Nanobody variants against a Micromonospora META domain-containing protein

The nanobody covered a patch of strands and loops on a META domain-containing protein from Micromonospora. A strand bearing leucine, tyrosine and alanine ran through the patch, with a glycine-alanine-proline loop and acidic side chains nearby.

Target sequence: MASSPIVGVWRVRAEGAPFPYHMFAFHSDGILHQSNPPAGNTTTSDTAGLGVWEDRGGAVKARLEEYRLACHDHSITRGVIELTLSVSHNSFTGTAEFNVYDVDDKHLDGPLYATVEGQKVTLV

Starting nanobody, the first template: EVQLVESGGGLVQPGRSLTLSCAASGFTVSSYNMGWYRQAPGKQRELVAAIFKDIIHYADSVKGRFTISRDNAKNSIYLQMNSLRPEDTALYYCAAQLFPDDDRYWGQGTQVTVSS

Residues are numbered sequentially along each chain, not by an antibody scheme. At the start, binder N33 in CDR1 hydrogen-bonded to the backbone of target Y113, while CDR2 packed around that tyrosine and CDR3 reached target G16, A17, P18 and L112. The template means the best design so far, on which each new set of edits was made. Every structure, gain, loss and tie described here was computed rather than measured.

1. I55V was predicted to leave binding about unchanged. In CDR2, isoleucine had rested against target T95 and Y113, and the shorter valine reached only Y113. The T95 contact therefore seemed to count for little. The template kept I55.

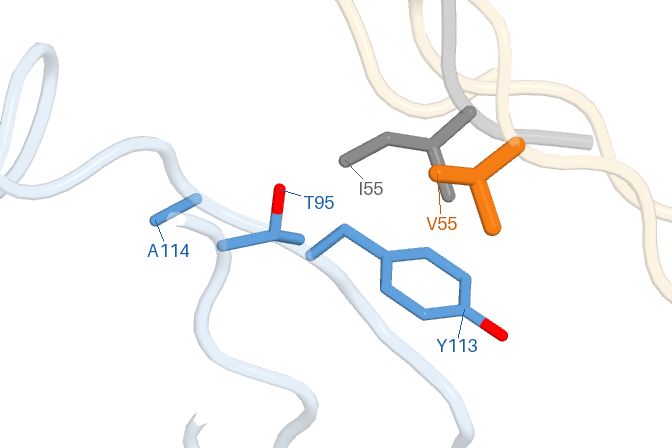
I55V beside target T95, Y113 and A114, with the old side chain in gray, the new one in orange and target residues in blue. In every panel, a dashed line is a polar contact in that particular model; some don't hold up in repeat predictions, and the text doesn't count them.

2. The F52L variant was expected to bind far less avidly than the template. The CDR2 phenylalanine had lain against target Y113 and A114, but with leucine the nanobody could not be placed reliably. Hydrophobicity without a broad, flat ring was apparently insufficient, and F52 stayed.

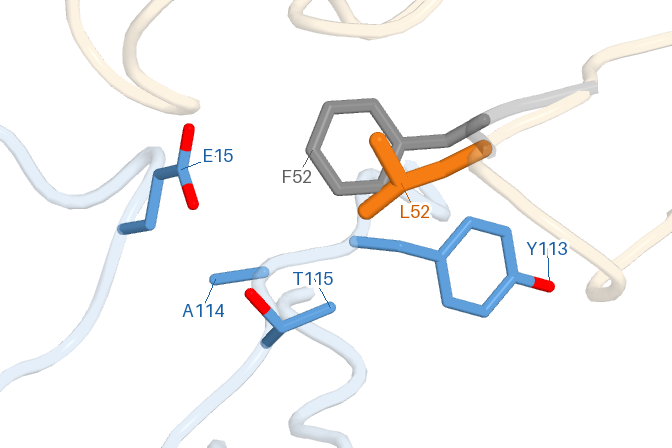
F52L beside target E15, Y113, A114 and T115.

3. In the model, F52Y+R104Y made the binder about as sticky as the template and was not adopted. Y52 kept the ring contacts and added hydrogen bonds to the backbone of target E15 and G16. In CDR3, Y104 replaced a salt bridge to target D109 with a hydrogen bond and packing. Binder K53 gained a hydrogen bond to target T115, while binder P100 left target F98 and L112. Gains and losses may have cancelled.

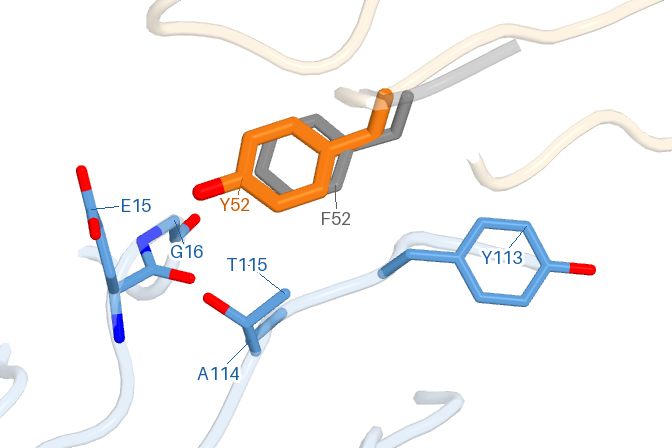
F52Y among target E15, G16, Y113, A114 and T115.

4. In the computed complex, the F52N variant bound far less favorably than the template and was dropped. No dependable binding arrangement emerged. Small, polar asparagine probably could not replace the ring's contact with target Y113 and A114.

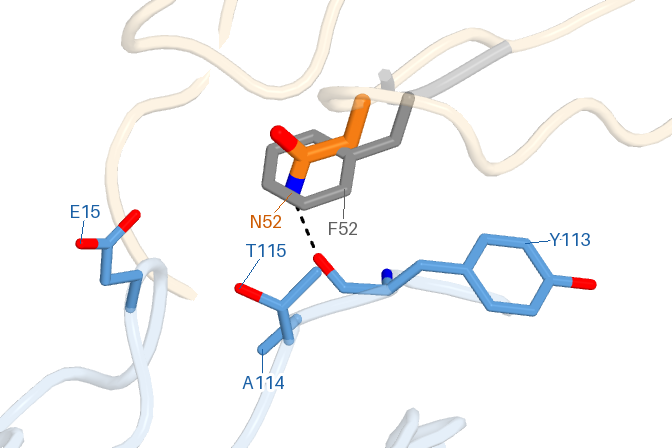
F52N near target E15, Y113, A114 and T115.

5. For F52Q, the predicted call was far worse, and the template stood. Glutamine reaches one carbon farther than asparagine, yet the binder's placement was again uncertain. A longer amide seemed no substitute for a ring against target Y113 and A114.

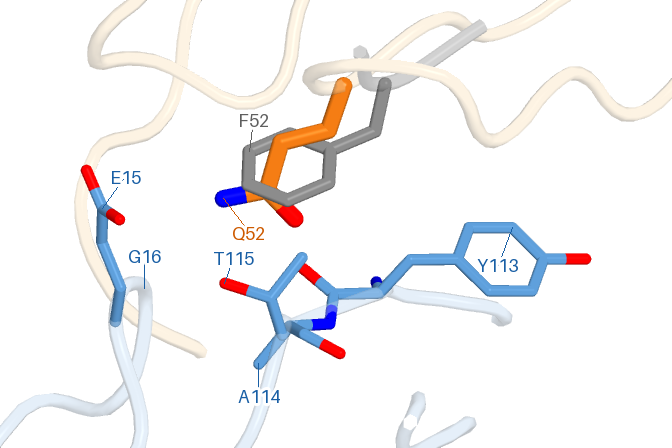
F52Q with target E15, G16, Y113, A114 and T115.

6. With F52Y+R104L introduced, predicted affinity fell sharply, and neither edit was kept. There was no trustworthy structure from which to read contacts. However, this design differed from design 3 only at binder position 104. Arginine and tyrosine had both made polar contacts there with target D109, which a leucine side chain cannot do, so losing that pairing was a plausible cause.

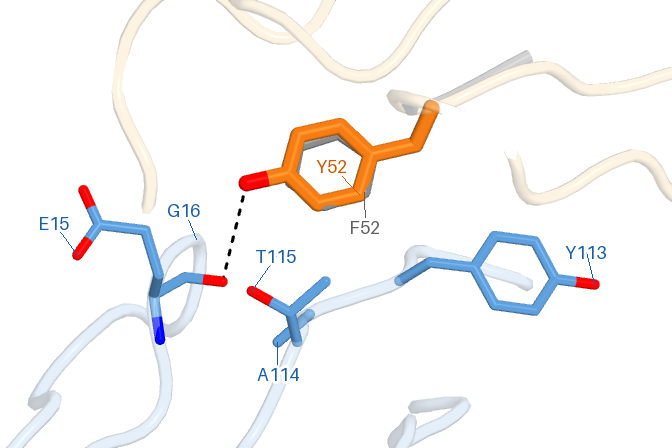
F52Y beside target E15, G16, Y113, A114 and T115.

7. N33L+F99M+P100L was predicted to weaken binding greatly and was set aside. In the template, N33 had touched target L112 and bonded to the Y113 backbone. In CDR3, F99 had covered target G16, A17 and P18, and P100 had met target F98 and L112. The variant found no convincing fit. A polar amide, an aromatic ring and a rigid proline went together, so the blame could not be divided.

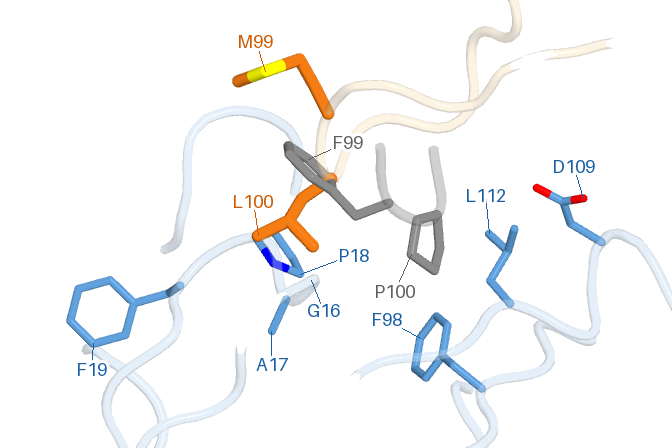
P100L and F99M, with the variant laid onto the earlier design's pose, near target G16, A17, P18, F98 and L112.

8. The H57Y+D102P variant was expected to bind more avidly than the template, and replaced it. In CDR2, Y57 met target P111 and Y113 as histidine had, with a larger ring. In CDR3, P102 grazed target T43 and R68, where aspartate had made no lasting contact. Binder N33, F52 and K53 gained contacts with target Y113, G16 and T115, respectively, while CDR3 lost some packing and the salt bridge from D101 to target R68. Either the broader ring or a stiffer loop could have helped.

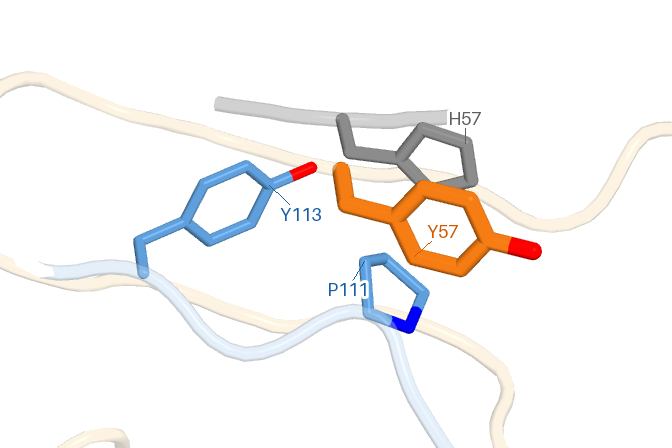
H57Y beside target P111 and Y113.

9. In the model, F52V made the binder far less sticky than the new template, which kept F52. The ring had by now spanned target G16, Y113 and A114. Short, branched valine presumably could not bridge them, and no reliable complex resulted.

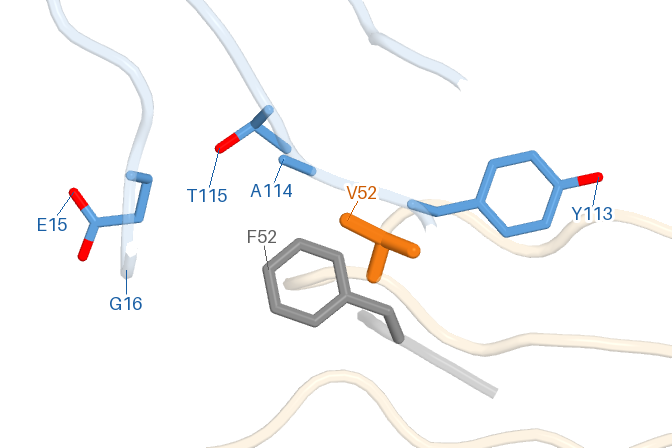
F52V near target E15, G16, Y113, A114 and T115.

10. In the computed complex, the F52R variant bound less favorably than the template and was not retained. Arginine held on to target Y113 but lost G16 and A114. Neighbouring binder K53 also lost its packing against target E15 and its hydrogen bond to T115. The flat guanidinium group may have partly imitated a ring, which would explain a milder loss than with valine.

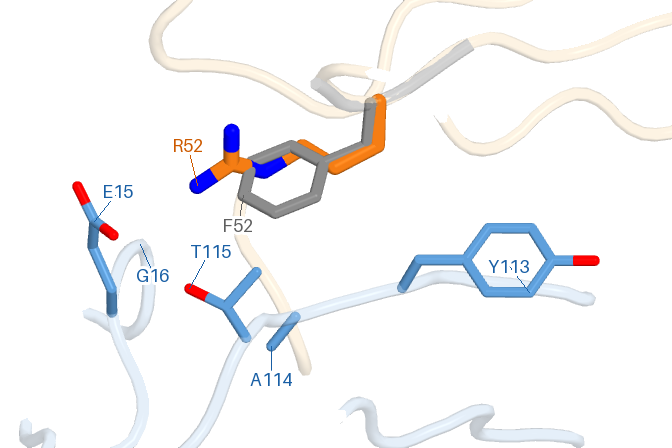
F52R among target E15, G16, Y113, A114 and T115.

11. For K53Q+F99I+P100L, the predicted call was no real difference, so the template stood. In CDR2, Q53 only brushed target E15 and T115, giving up lysine's salt bridge and hydrogen bond. I99, like this template's F99, made a backbone hydrogen bond with target G16 and lay against F98, L112, Y113 and A114. L100 added packing with target I81 and a backbone hydrogen bond to N41. The CDR3 gains may have offset the lost charge pair.

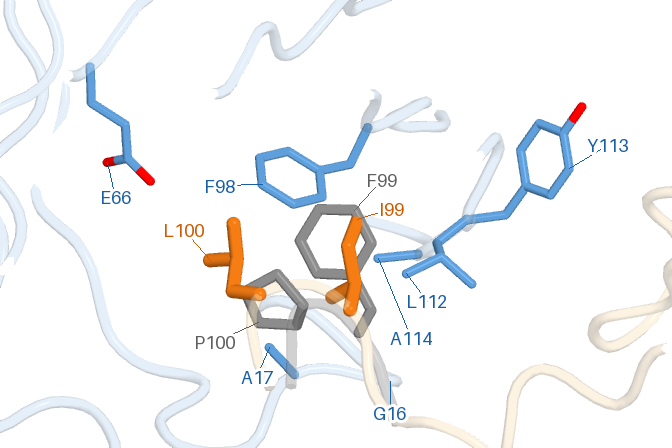
F99I and P100L near target G16, A17, F98, L112 and Y113.

12. With Y57W+F99V+D103G introduced, predicted affinity rose, and all three edits entered the template. W57 set a larger ring against target P111 and Y113. V99 touched only target A17 and P18, giving up phenylalanine's strand contacts and its backbone bond to G16. In CDR3, G103 lost aspartate's slight contact with target T43, and P100 left target R68 and F98. These losses did not explain the improvement, though the indole's area or glycine's flexibility might have contributed.

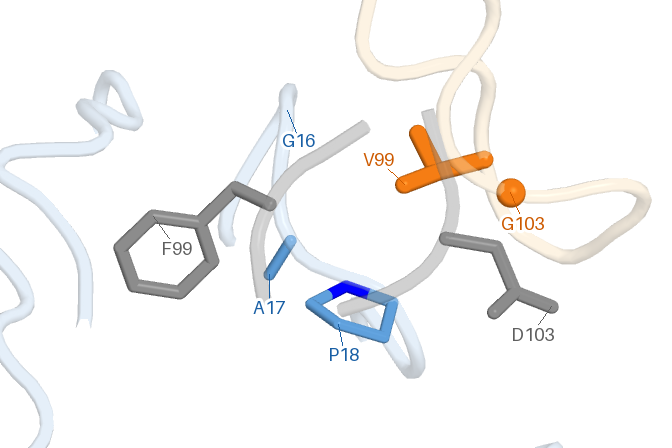
F99V and D103G, with the old binder laid onto the new pose, and target G16, A17 and P18.

13. G103I was predicted to weaken binding, and glycine stayed. Neither residue made steady contact with the target, so the effect was probably indirect, with a bulky, branched side chain reshaping CDR3. Binder V99 lost target P18 and binder K53 lost its hydrogen bond to target T115, although framework L47 gained contact with target P111.

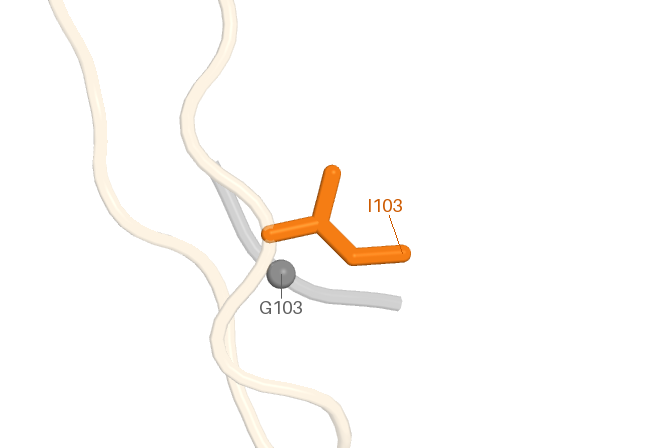
G103I, with no target residue close enough to be drawn.

14. The V99Y variant was expected to bind more avidly than the template, and took its place. Tyrosine kept valine's contacts with target A17 and P18 and added G16 and L112. As the only edit, it could be credited with the gain, probably because its ring spanned the target's loop and strand.

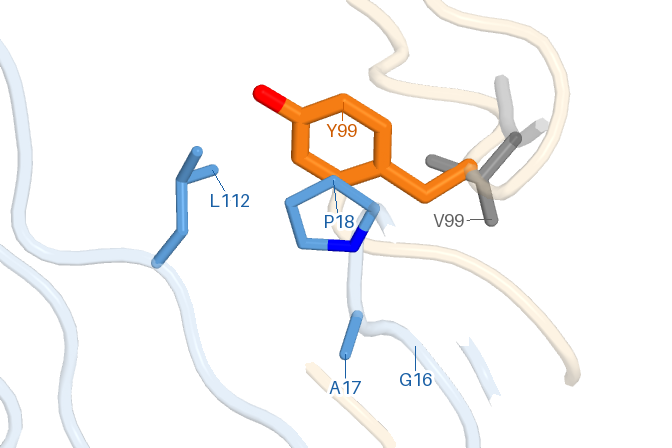
V99Y beside target G16, A17, P18 and L112.

15. In the model, Y99L+P100A+P102M made the binder far less sticky and was discarded. L99 kept target G16 and A17 but lost P18 and L112. A100 lacked proline's light touch on the target loop, and M102 lost proline's packing against target N41 and T43. Reduced coverage and a CDR3 loosened by removing two prolines could both have mattered.

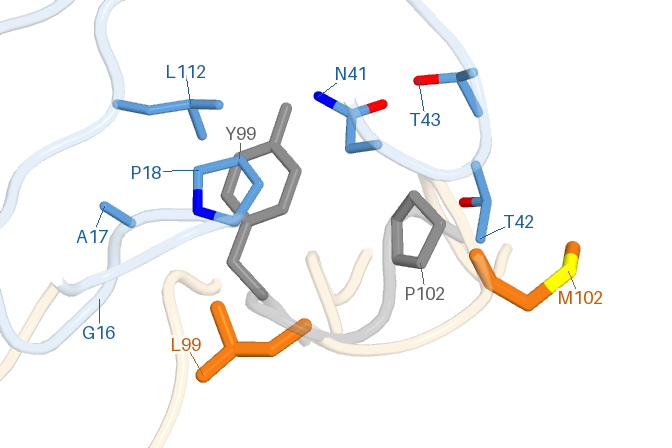
Y99L and P102M near target G16, A17, P18, N41, T43 and L112.

16. In the computed complex, the W57Y+Y99F+P100A variant bound less favorably than the template and was not carried forward. Y57 still met target P111 and Y113. F99 made a backbone hydrogen bond with target G16 and touched a wider area, including I81, A96 and F98, while the A100 backbone bonded to target R68. Binder K53 and P102 lost packing against target T115 and T43, respectively. Wider contact at position 99 thus guaranteed nothing, and the smaller ring at 57 or the shifted loop may have outweighed it.

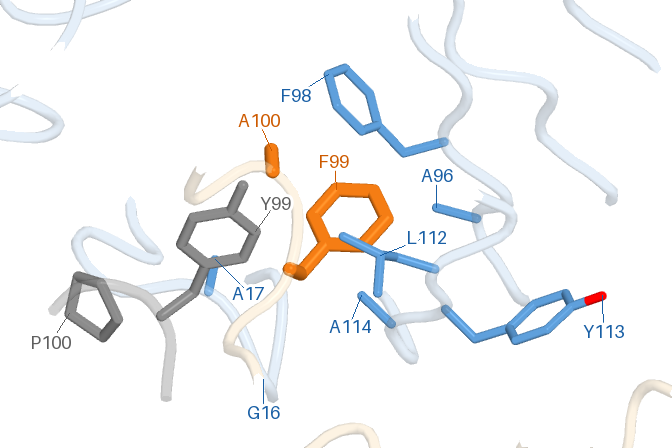
Y99F and P100A, with the old binder laid onto the new pose, near target G16, A96, F98, L112 and Y113.

17. For I55L+Y99I+R104N, the predicted call was far worse, leaving the template unchanged. L55 preserved the contacts with target T95 and Y113. I99 lost target P18 and L112, and short, neutral N104 scarcely reached target D109, where arginine had formed a salt bridge. The contacts pointed to the CDR3 edits, but neither was tested alone.

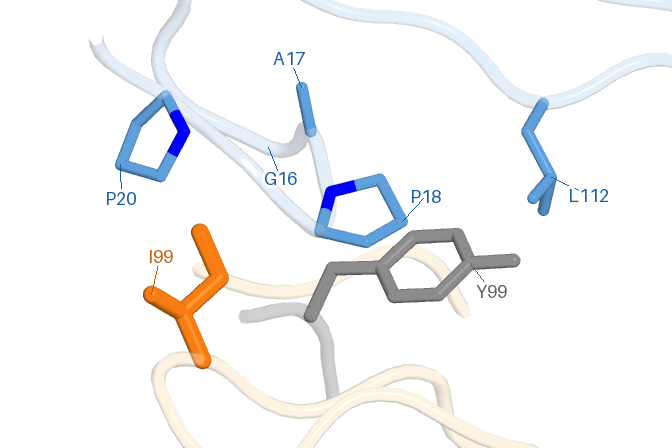
Y99I beside target G16, A17, P18, P20 and L112.

The best of the series was design 14, which carried H57W+F99Y+D102P+D103G relative to the start. It was predicted to bind far better than the starting nanobody, and its interface was modelled with confidence.

Final sequence: EVQLVESGGGLVQPGRSLTLSCAASGFTVSSYNMGWYRQAPGKQRELVAAIFKDIIWYADSVKGRFTISRDNAKNSIYLQMNSLRPEDTALYYCAAQLYPDPGRYWGQGTQVTVSS

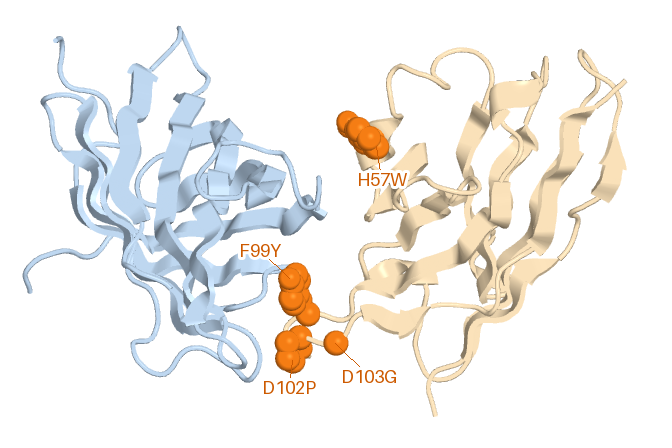
The whole final complex, with the target in pale blue, the binder in pale orange and the side chains that differ from the start as orange spheres.

The predictions favored a binder that surrounded target Y113 with F52, I55 and W57 while N33 hydrogen-bonded to its backbone. Binder position 52 called for an aromatic ring: phenylalanine served, and tyrosine was tolerated alongside R104Y. Position 55 also accepted valine. Larger rings at 57 accompanied two gains, always with other edits. At 99, tyrosine outdid valine and linked the target's G16 to P18 loop with L112.

Around that core, the favored design paired binder K53 with target E15 and T115, and binder R104 with target D109, although each charge was given up in one combination without net cost. Its CDR3 held prolines at 100 and 102 and glycine at 103. The predictions argued against aliphatic, amide or arginine side chains at 52 and isoleucine at 103. Less directly, they argued against removing both prolines together or leaving target D109 without a polar partner long enough to reach it.